# A minibinder against an archaeal DUF5678 protein

The starting design is a 67-residue minibinder with three helices. Its second and third helices lie against the N-terminal helices of the target, a DUF5678 domain-containing protein from a Candidatus Lokiarchaeota archaeon, and the loop between them meets a target strand.

Target: MDILNELGVDENRLTEIVKIHDESIRWMYENKKEIQELYAGKFIAIYNNEVIANHVNKTILFNKLKEKYSPQEVEEIFIDFINPKGYILIL

Starting design: MKEFNFNFYGDEEFLKEFELSVKEALKKGASREVLKKIYKEFFDEAPGNARIQKQAYDIFVELIKKQ

A model of the two together, with the target as the first chain:
């Protein structure tokens, strides 16, 4: 059964993207206070250790990213929701 | 408002729901088109989060290979 081939998933590329997203997560936590102050209650997109976009709606954010960036670049963008102020932040 | 980084469910619970969906479909003899749809819909719910996507892929691969 060749269903796995039909998915078109490049496992090595996916593993590479995980590493890229992990670096974005690390950068996000190192800058947590500033990011919380600026983006509380919004989804943000992080690419190359920079917040490149934000929006209250994840679908709108993602669609806007697809308009600006190549498919390869979009895969490398990390998206996360920033909790509103007053929430307990465990991360 | 959710504090999870991964949408509505927590990472483990979201992945478990995905795993059960695939297992149920396989048990019922679902077509390859149904199985691909389940995978694709999961991928669409986790944009910008490759860690969850990789874990879901690994789960899917293991379940398909056991047939």
């Amino acid at each position: 059964m060749d269903i796995l081939n039909e998915l078109g998933v490049d496992e090595n590329r996916l593993t590479e993207i995980v590493k890229i997203h992990d670096e974005s997560i690390r950068w996000m936590y190192e800058n947590k206070k500033e990011i919380q102050e600026l983006y509380a209650g919004k989804f943000i997109a992080i690419y190359n250790n920079e917040v490149i976009a934000n929006h209250v709606n994840k679908t709108i954010l993602f669609n806007k990213l697809k308009e600006k960036y190549s498919p390869q670049e979009v895969e490398e963008i990390f998206i996360d929701f920033i909790n509103p102020k007053g929430y307990i932040l465990i991360l | 408002m959710k504090e999870f980084n991964f949408n509505f469910y927590g990472d483990e619970e979201f992945l478990k729901e995905f795993e059960l969906s695939v297992k149920e479909a396989l048990k019922k003899g679902a077509s390859r088109e149904v199985l691909k749809k389940i995978y694709k819909e999961f991928f669409d719910e986790a944009p910008g989060n490759a860690r969850i996507q990789k874990q879901a892929y690994d789960i899917f691969v293991e379940l398909i290979k056991k047939q």

Binder Leu35, Tyr39, Phe60, Val61 and Ile64 cover a hydrophobic patch formed by target Ile3, Leu4, Leu7 and Val9, while binder Arg32 and Lys36 form salt bridges with target Glu6. In the loop, binder Gly48 bonds backbone to backbone with target Ile79.

All structures and effects here are computed rather than measured, and real binding may differ.

## The connecting loop and its flanking helices

Will the target be bound less tightly after the binder substitution p.Ala50Leu?

Prediction: Yes, far less tightly. At the start of helix 3, Ala50 nestles against target Ile17, Val18 and His21, with its backbone hydrogen-bonded to His21. The mutant has no reliable modelled placement, which suggests that leucine is too large for this spot. The starting design remains the running best.

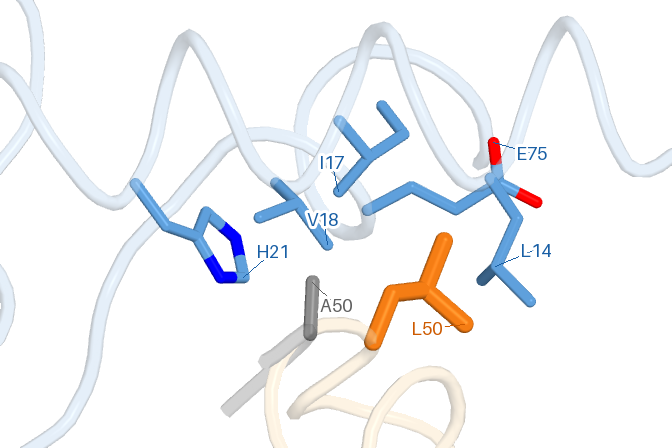
The p.Ala50Leu site near target Ile17, Val18 and His21, with the old side chain gray, the new one orange and target residues blue. In every panel, a dashed line is a polar contact in that particular model; the text follows the consensus of the predictions, so the two can differ.

Predict the direction in which p.Asn49Gln shifts affinity for the target.

Prediction: Upward; affinity likely rises. Loop residue Asn49 only grazes target His21, whereas glutamine hydrogen-bonds to the backbone of target Ile79, perhaps thanks to its extra methylene. The backbones of binder Asn5 and Gly48 also gain bonds to target Asn83 and His21, respectively. This mutant becomes the running best.

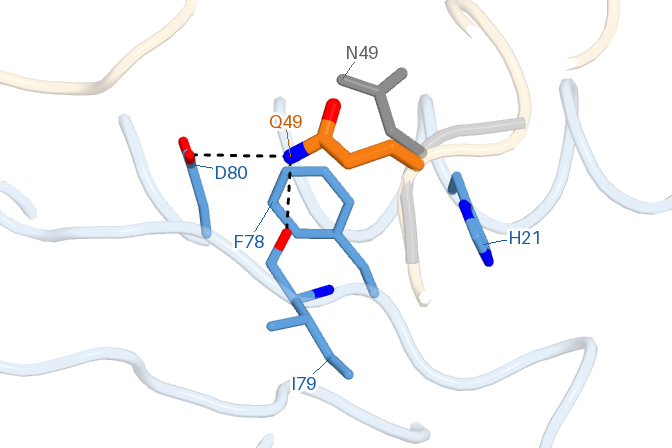
Substitution p.Asn49Gln beside target His21, Phe78, Ile79 and Asp80.

Does p.Phe60Leu weaken or strengthen the binder's grip on the target?

Prediction: Neither; the grip is essentially unchanged. From helix 3, Phe60 reaches target Ile3, Leu4 and Leu7, while the smaller leucine reaches only Leu7. Binder Lys36 loses its salt bridge, but Lys54 gains one with target Glu11 and Tyr57 meets target Leu4, possibly compensating. The running best keeps Phe60.

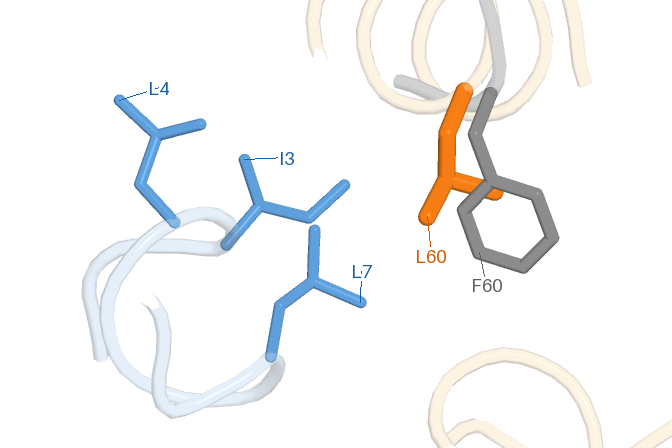
Substitution p.Phe60Leu beside target Ile3, Leu4 and Leu7.

Will the target be bound less tightly after p.Glu45Ile, p.Pro47Val, p.Gly48Lys and p.Arg51Gln?

Prediction: Yes, much less tightly. In and around the loop, Glu45 bonds through its backbone to target Lys58, Pro47 rests on target Lys58 and Phe62, Gly48 bonds to target His21 and Ile79, and Arg51 pairs with target Asp22. No dependable complex emerges for the mutant, which is dropped. A side chain at position 48 may obstruct the close backbone approach, though no substitution is isolated.

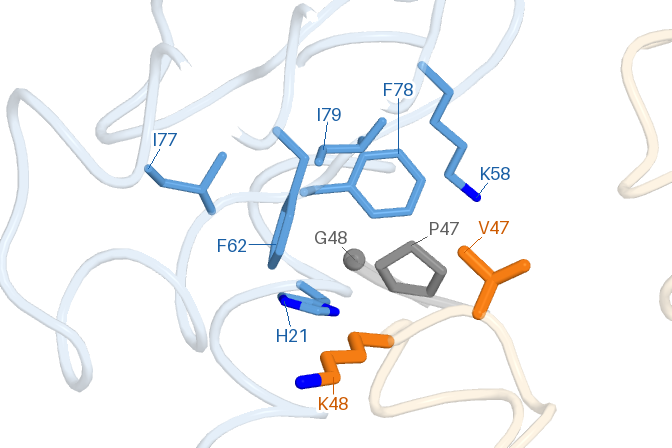
Substitutions p.Pro47Val and p.Gly48Lys near target His21, Lys58, Phe62 and Ile79.

Which way do p.Pro47Gln, p.Ala50Leu, p.Lys54Val and p.Tyr57Asp shift affinity?

Prediction: Downward; affinity likely drops sharply. Besides altering the loop, this mutant replaces helix 3 residues Lys54, which lies on target Leu14 and Val18, and Tyr57, which contacts target Val9 and Glu11. Its placement is uncertain and it is discarded. Leu50 could be explanation enough, given its effect alone, and Asp57 might also repel target Glu11.

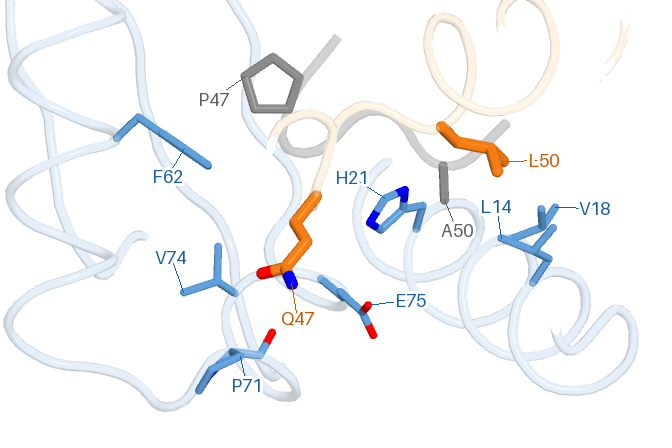
Substitutions p.Ala50Leu and p.Pro47Gln near target Val18, His21 and Phe62.

Do p.Arg32Lys and p.Tyr57Arg weaken or strengthen the grip?

Prediction: They weaken it greatly. On helix 2, Lys32 preserves the salt bridge with target Glu6. Arg57 trades tyrosine's hydrogen bond to target Glu11 for one to the backbone of target Val9. Meanwhile, binder Phe60 loses target Leu7 and binder Ile64 loses target Leu4. Poorer hydrophobic coverage may be the cost, but neither substitution can be singled out, and neither is kept.

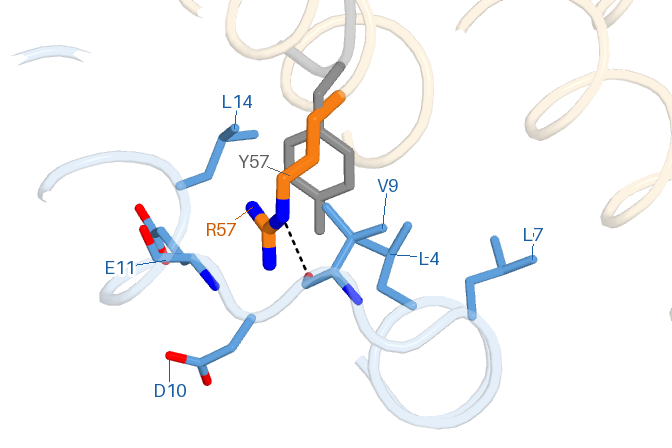
Substitution p.Tyr57Arg beside target Val9, Glu11 and Leu14.

## The binder's N-terminal segment and the target's strands

Will the target be bound less tightly after p.Asn5Gln?

Prediction: No, about equally tightly. The backbone bond from Asn5 to target Asn83 gives way to simple packing, and binder Phe6 shifts from target Ile82 to Ile25. This segment seems able to rearrange at little cost. The running best is unchanged.

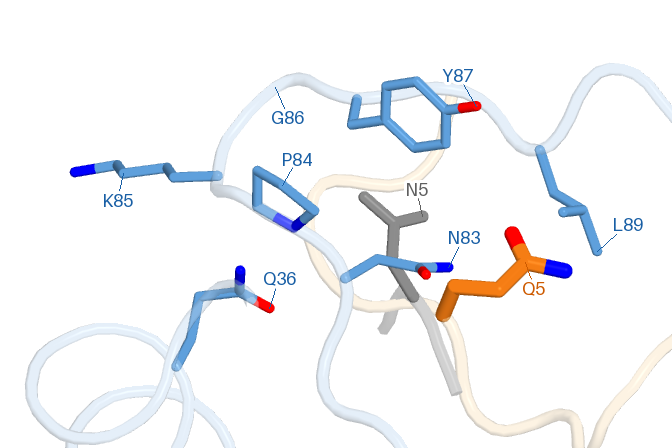
Substitution p.Asn5Gln near target Asn83, Pro84 and Lys85.

In which direction do p.Phe6Ile and p.Gly48Val move affinity?

Prediction: Downward, and by a lot. Phe6 lies against target Met28, Asp80 and Ile82, while Gly48 ties the loop to target His21 and Ile79. The mutant cannot be placed with confidence and is dropped. Branched valine may crowd the backbone pairing, although losing the aromatic ring could matter too.

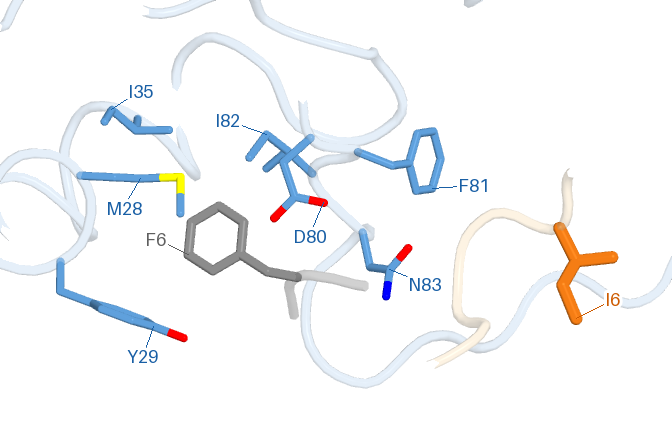
Substitution p.Phe6Ile, overlaid on the earlier design's pose, near target Met28, Asp80 and Ile82.

## The helical face and the loop

Is the grip weakened or strengthened by p.Arg32Lys, p.Gly48Leu, p.Lys54Val and p.Phe60Leu?

Prediction: Greatly weakened. The original residues span the interface, from target Glu6 and the hydrophobic patch through Leu14 and Val18 to Ile79, and the mutant finds no convincing arrangement. Since Leu60 is tolerated alone, suspicion falls on the others, particularly another loss of Gly48. None carries forward.

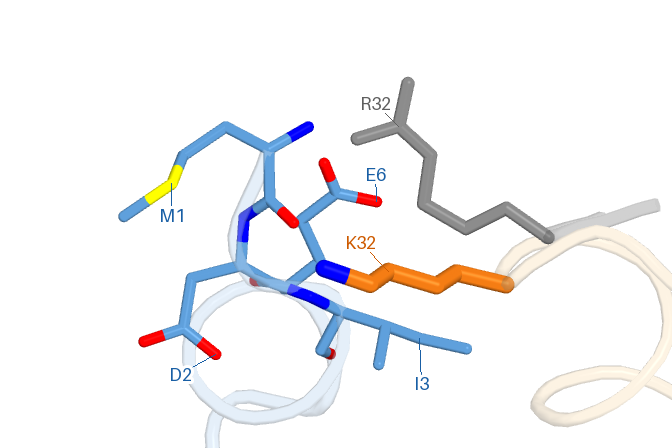
Substitution p.Arg32Lys, overlaid on the earlier design's pose, near target Ile3 and Glu6.

Will binding be looser after p.Lys36Pro and p.Phe60Arg?

Prediction: Yes, far looser. Lys36 touches target Ile3 and Leu7 and pairs with Glu6, while Phe60 covers the hydrophobic patch. No trustworthy complex is obtained, so the running best stands. Proline may disrupt helix 2, and arginine would bring charge into a nonpolar site; either could be responsible.

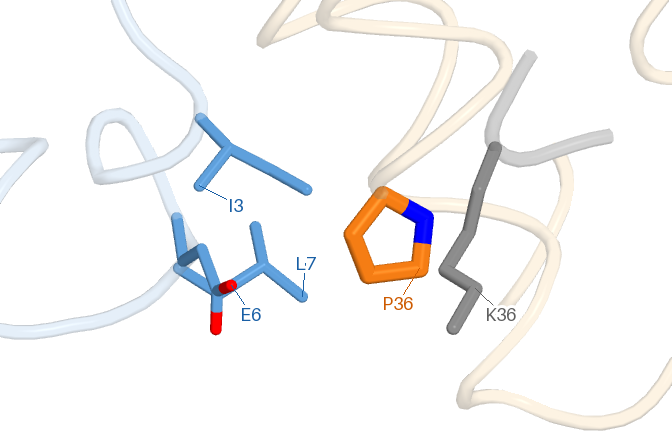
Substitution p.Lys36Pro beside target Ile3, Glu6 and Leu7.

Predict how p.Phe14Met, p.Lys40Arg, p.Glu45Asp and p.Pro47Ala shift affinity.

Prediction: Upward; affinity likely rises. On helix 2, Arg40 bonds to the backbone of target Leu7, where lysine has no lasting contact. Ala47 stays on target Phe62 and, like Asp45, bonds through its backbone to target Lys58. Position 14, in helix 1, has no consistent target contact either way. Binder Phe4, Phe43 and Tyr57 gain contacts with target Met28, Leu14 and Leu7, respectively. The new bonds and packing plausibly help, but the credit cannot be divided. All four substitutions enter the running best.

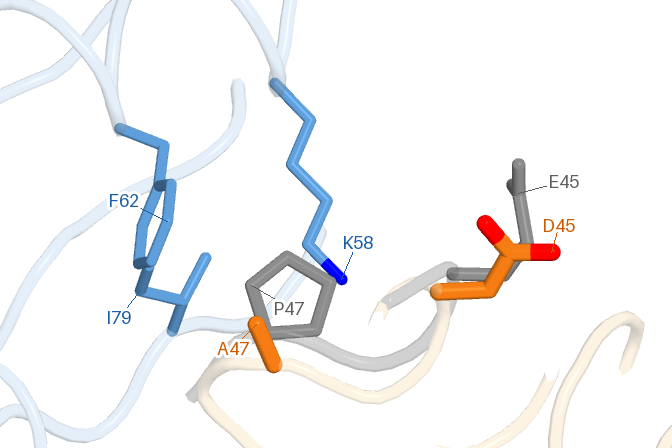
Substitutions p.Pro47Ala and p.Glu45Asp near target Lys58, Phe62 and Ile79.

Do p.Glu3Asn, p.Phe4Tyr, p.Lys37Arg and p.Gln49Met loosen or tighten the grip?

Prediction: Neither; it is essentially unchanged. Binder positions 3 and 37 make no persistent contact before or after. Tyr4 gives up phenylalanine's packing against target Met28 and Tyr29, and Met49 lacks glutamine's bonds to target Ile79 and Asp80. The contacts do not explain why these losses cost so little. The mutant is not adopted.

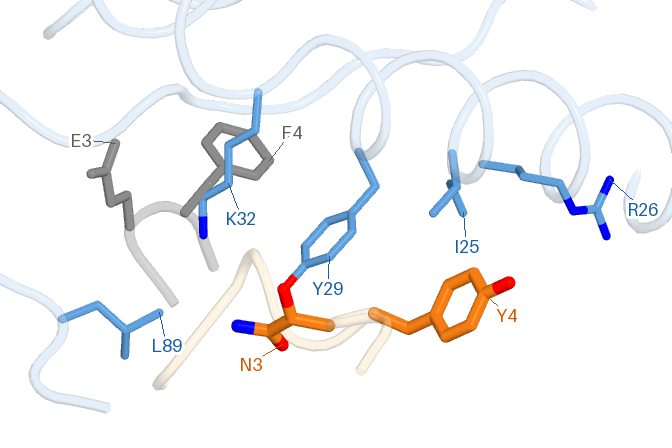
Substitutions p.Phe4Tyr and p.Glu3Asn, with the old binder overlaid on the new pose, near target Ile25, Tyr29 and Lys32.

Will the target be bound less tightly after p.Asp45Glu and p.Gln49Asn?

Prediction: No, about equally tightly. Both restore starting residues. Glu45 keeps the backbone bond to target Lys58, while Asn49 loses the bonds to target Ile79 and Asp80 and merely brushes His21 and Phe78. Glutamine's earlier advantage may therefore depend on its surroundings. The running best retains Asp45 and Gln49.

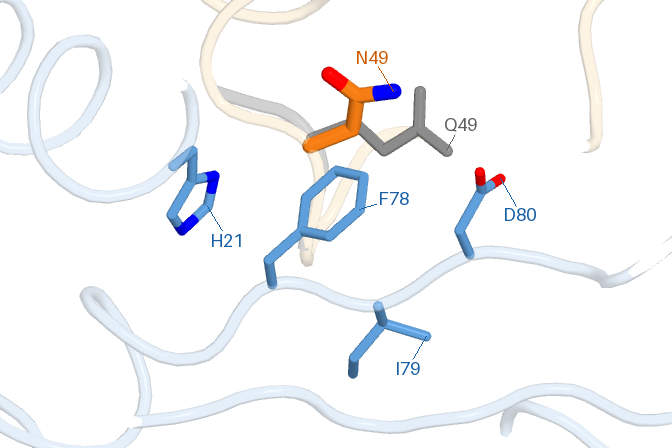
Substitution p.Gln49Asn beside target His21, Phe78, Ile79 and Asp80.

## The hydrophobic patch and the interface margins

Which way do p.Phe8Pro and p.Tyr39Phe shift affinity?

Prediction: Upward; affinity likely rises. Phe39, on helix 2, covers target Leu7 and Val9 as tyrosine does, and binder Phe43 now reaches Val9 too, although Tyr57 loses its bond to target Glu11. Removing a hydroxyl may suit this nonpolar surface. Position 8 has no stable target contact, but proline could influence the shape of helix 1. Both join the running best, with their separate effects unknown.

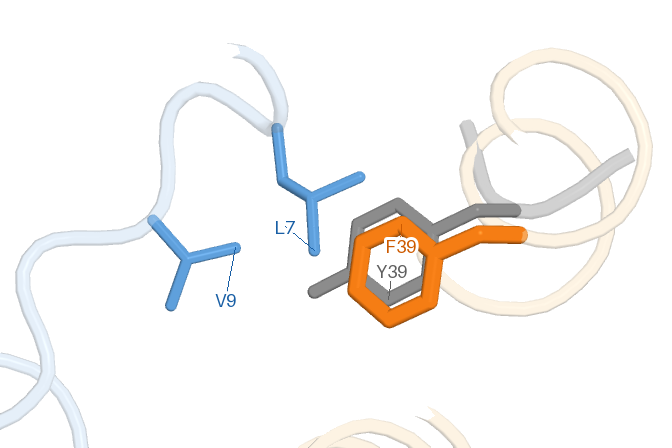
Substitution p.Tyr39Phe beside target Leu7 and Val9.

Do p.Met1Asp, p.Arg40Lys, p.Asp45Glu and p.Gln49Asn weaken or strengthen the grip?

Prediction: Neither; it stays about the same. Position 1 remains disengaged, and Glu45 keeps its backbone bond. Lys40 loses the bond to target Leu7, while Asn49 exchanges hydrogen bonding for packing against target Phe78. Neither Arg40 nor Gln49 appears indispensable, though the running best is unchanged.

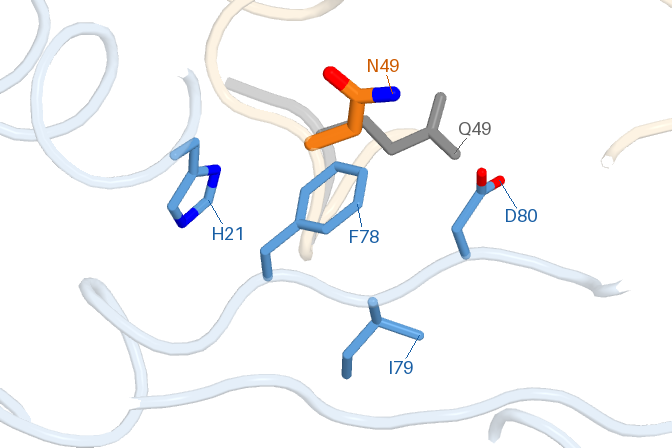
Substitution p.Gln49Asn with target His21, Phe78, Ile79 and Asp80.

Will binding be looser after p.Asn5Ser and p.Phe43Trp?

Prediction: No, about as tight. Serine preserves a hydrogen bond to target Asp80, and tryptophan on helix 2 covers target Val9 and Leu14 as phenylalanine does. Each seems to do its predecessor's job, and neither is carried forward.

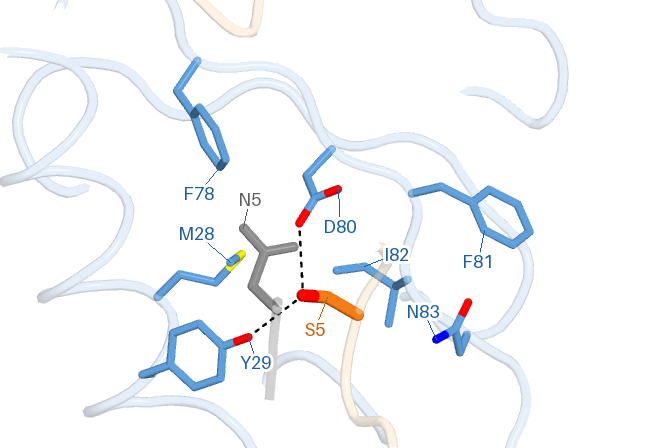
Substitution p.Asn5Ser near target Asp80, Ile82 and Asn83.

Predict the direction in which p.Glu17Asp and p.Val61Ser shift affinity.

Prediction: Neither direction; affinity is likely unchanged. Binder position 17, in helix 1, makes no sustained contact. Ser61, on helix 3, still touches target Leu4, suggesting that a small polar residue can replace valine here. Binder Ile64 loses target Leu4, while binder Lys36 regains target Leu7. The running best stands.

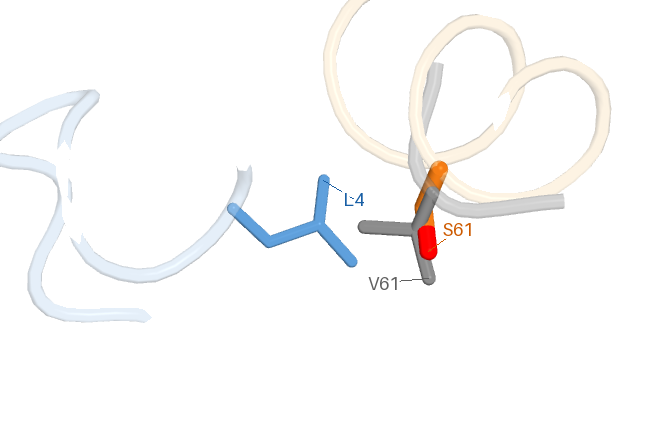
Substitution p.Val61Ser beside target Leu4.

Does p.Phe4Ala weaken or strengthen the grip?

Prediction: Neither; the grip is essentially unchanged. Phe4 rests against target Met28, Lys32 and Ile82, whereas alanine only skims target Ile88. Together with the Tyr4 mutant, this suggests that the ring's contacts contribute little. Phe4 stays in the running best.

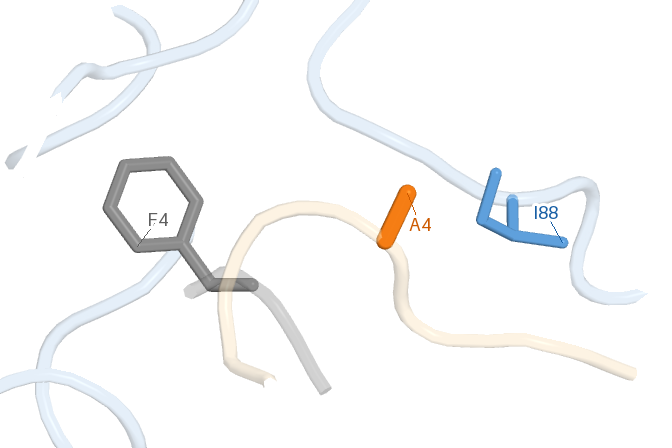
Substitution p.Phe4Ala, with the old binder overlaid on the new pose, near target Ile88.

Will the target be bound less tightly after p.Arg32Lys, p.Phe39Lys, p.Gln53Val and p.Ile64Val?

Prediction: Yes, far less tightly. Lys32 keeps its salt bridge, and Val53 on helix 3 settles against target Leu14, but the shorter Val64 loses target Leu4. Lys39 still reaches target Leu7 and Val9 and bonds to the Leu7 backbone, yet brings charge to a nonpolar surface. Binder Lys36 loses its salt bridge and Arg40 its hydrogen bond. Disturbance around the patch is a plausible cause, with no single substitution isolated. The mutant is dropped.

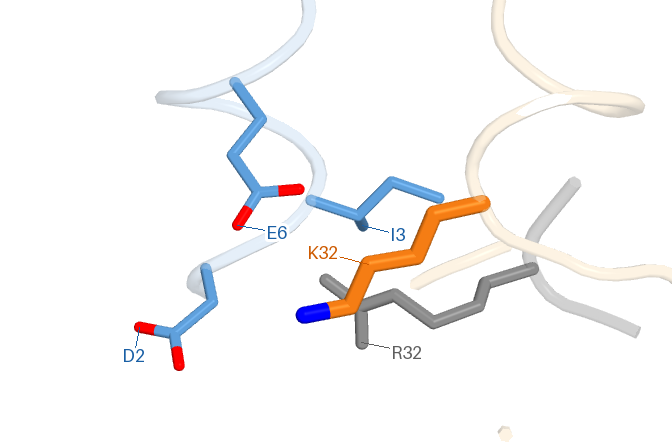
Substitution p.Arg32Lys beside target Asp2, Ile3 and Glu6.

## The whole interface

The overall best carries p.Phe8Pro, p.Phe14Met, p.Tyr39Phe, p.Lys40Arg, p.Glu45Asp, p.Pro47Ala and p.Asn49Gln. Its interface is confidently modelled, and it is predicted to bind far better than the start.

Final design: MKEFNFNPYGDEEMLKEFELSVKEALKKGASREVLKKIFREFFDDAAGQARIQKQAYDIFVELIKKQ

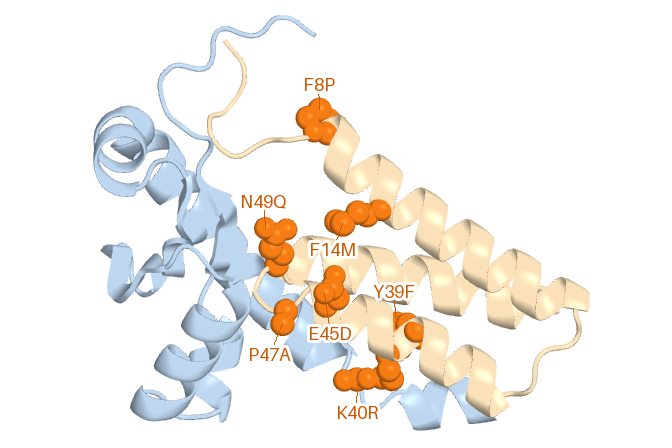
The final complex, with the target pale blue, the binder pale orange and side chains that differ from the start as orange spheres.

The predictions favor nonpolar coverage of target Ile3, Leu4, Leu7, Val9 and Leu14, supplied by binder Leu35, Phe39, Phe43, Tyr57, Phe60 and Ile64, with Arg32 and Lys36 pairing with target Glu6. They also favor small residues at the binder's loop: Ala47 against target Phe62, Gly48 against the backbone of target Ile79, and Ala50 against target Ile17, Val18 and His21. Binder Arg40 and Gln49 add hydrogen bonds but appear replaceable, and positions 4, 5, 43, 60 and 61 tolerate some variation.

The clearest thing to avoid is bulk at binder position 50. Replacing Gly48, putting proline at 36, or introducing charge at 39, 57 or 60 also accompanies large predicted losses, as do p.Arg32Lys and p.Lys54Val, although each is seen only in combination with other substitutions.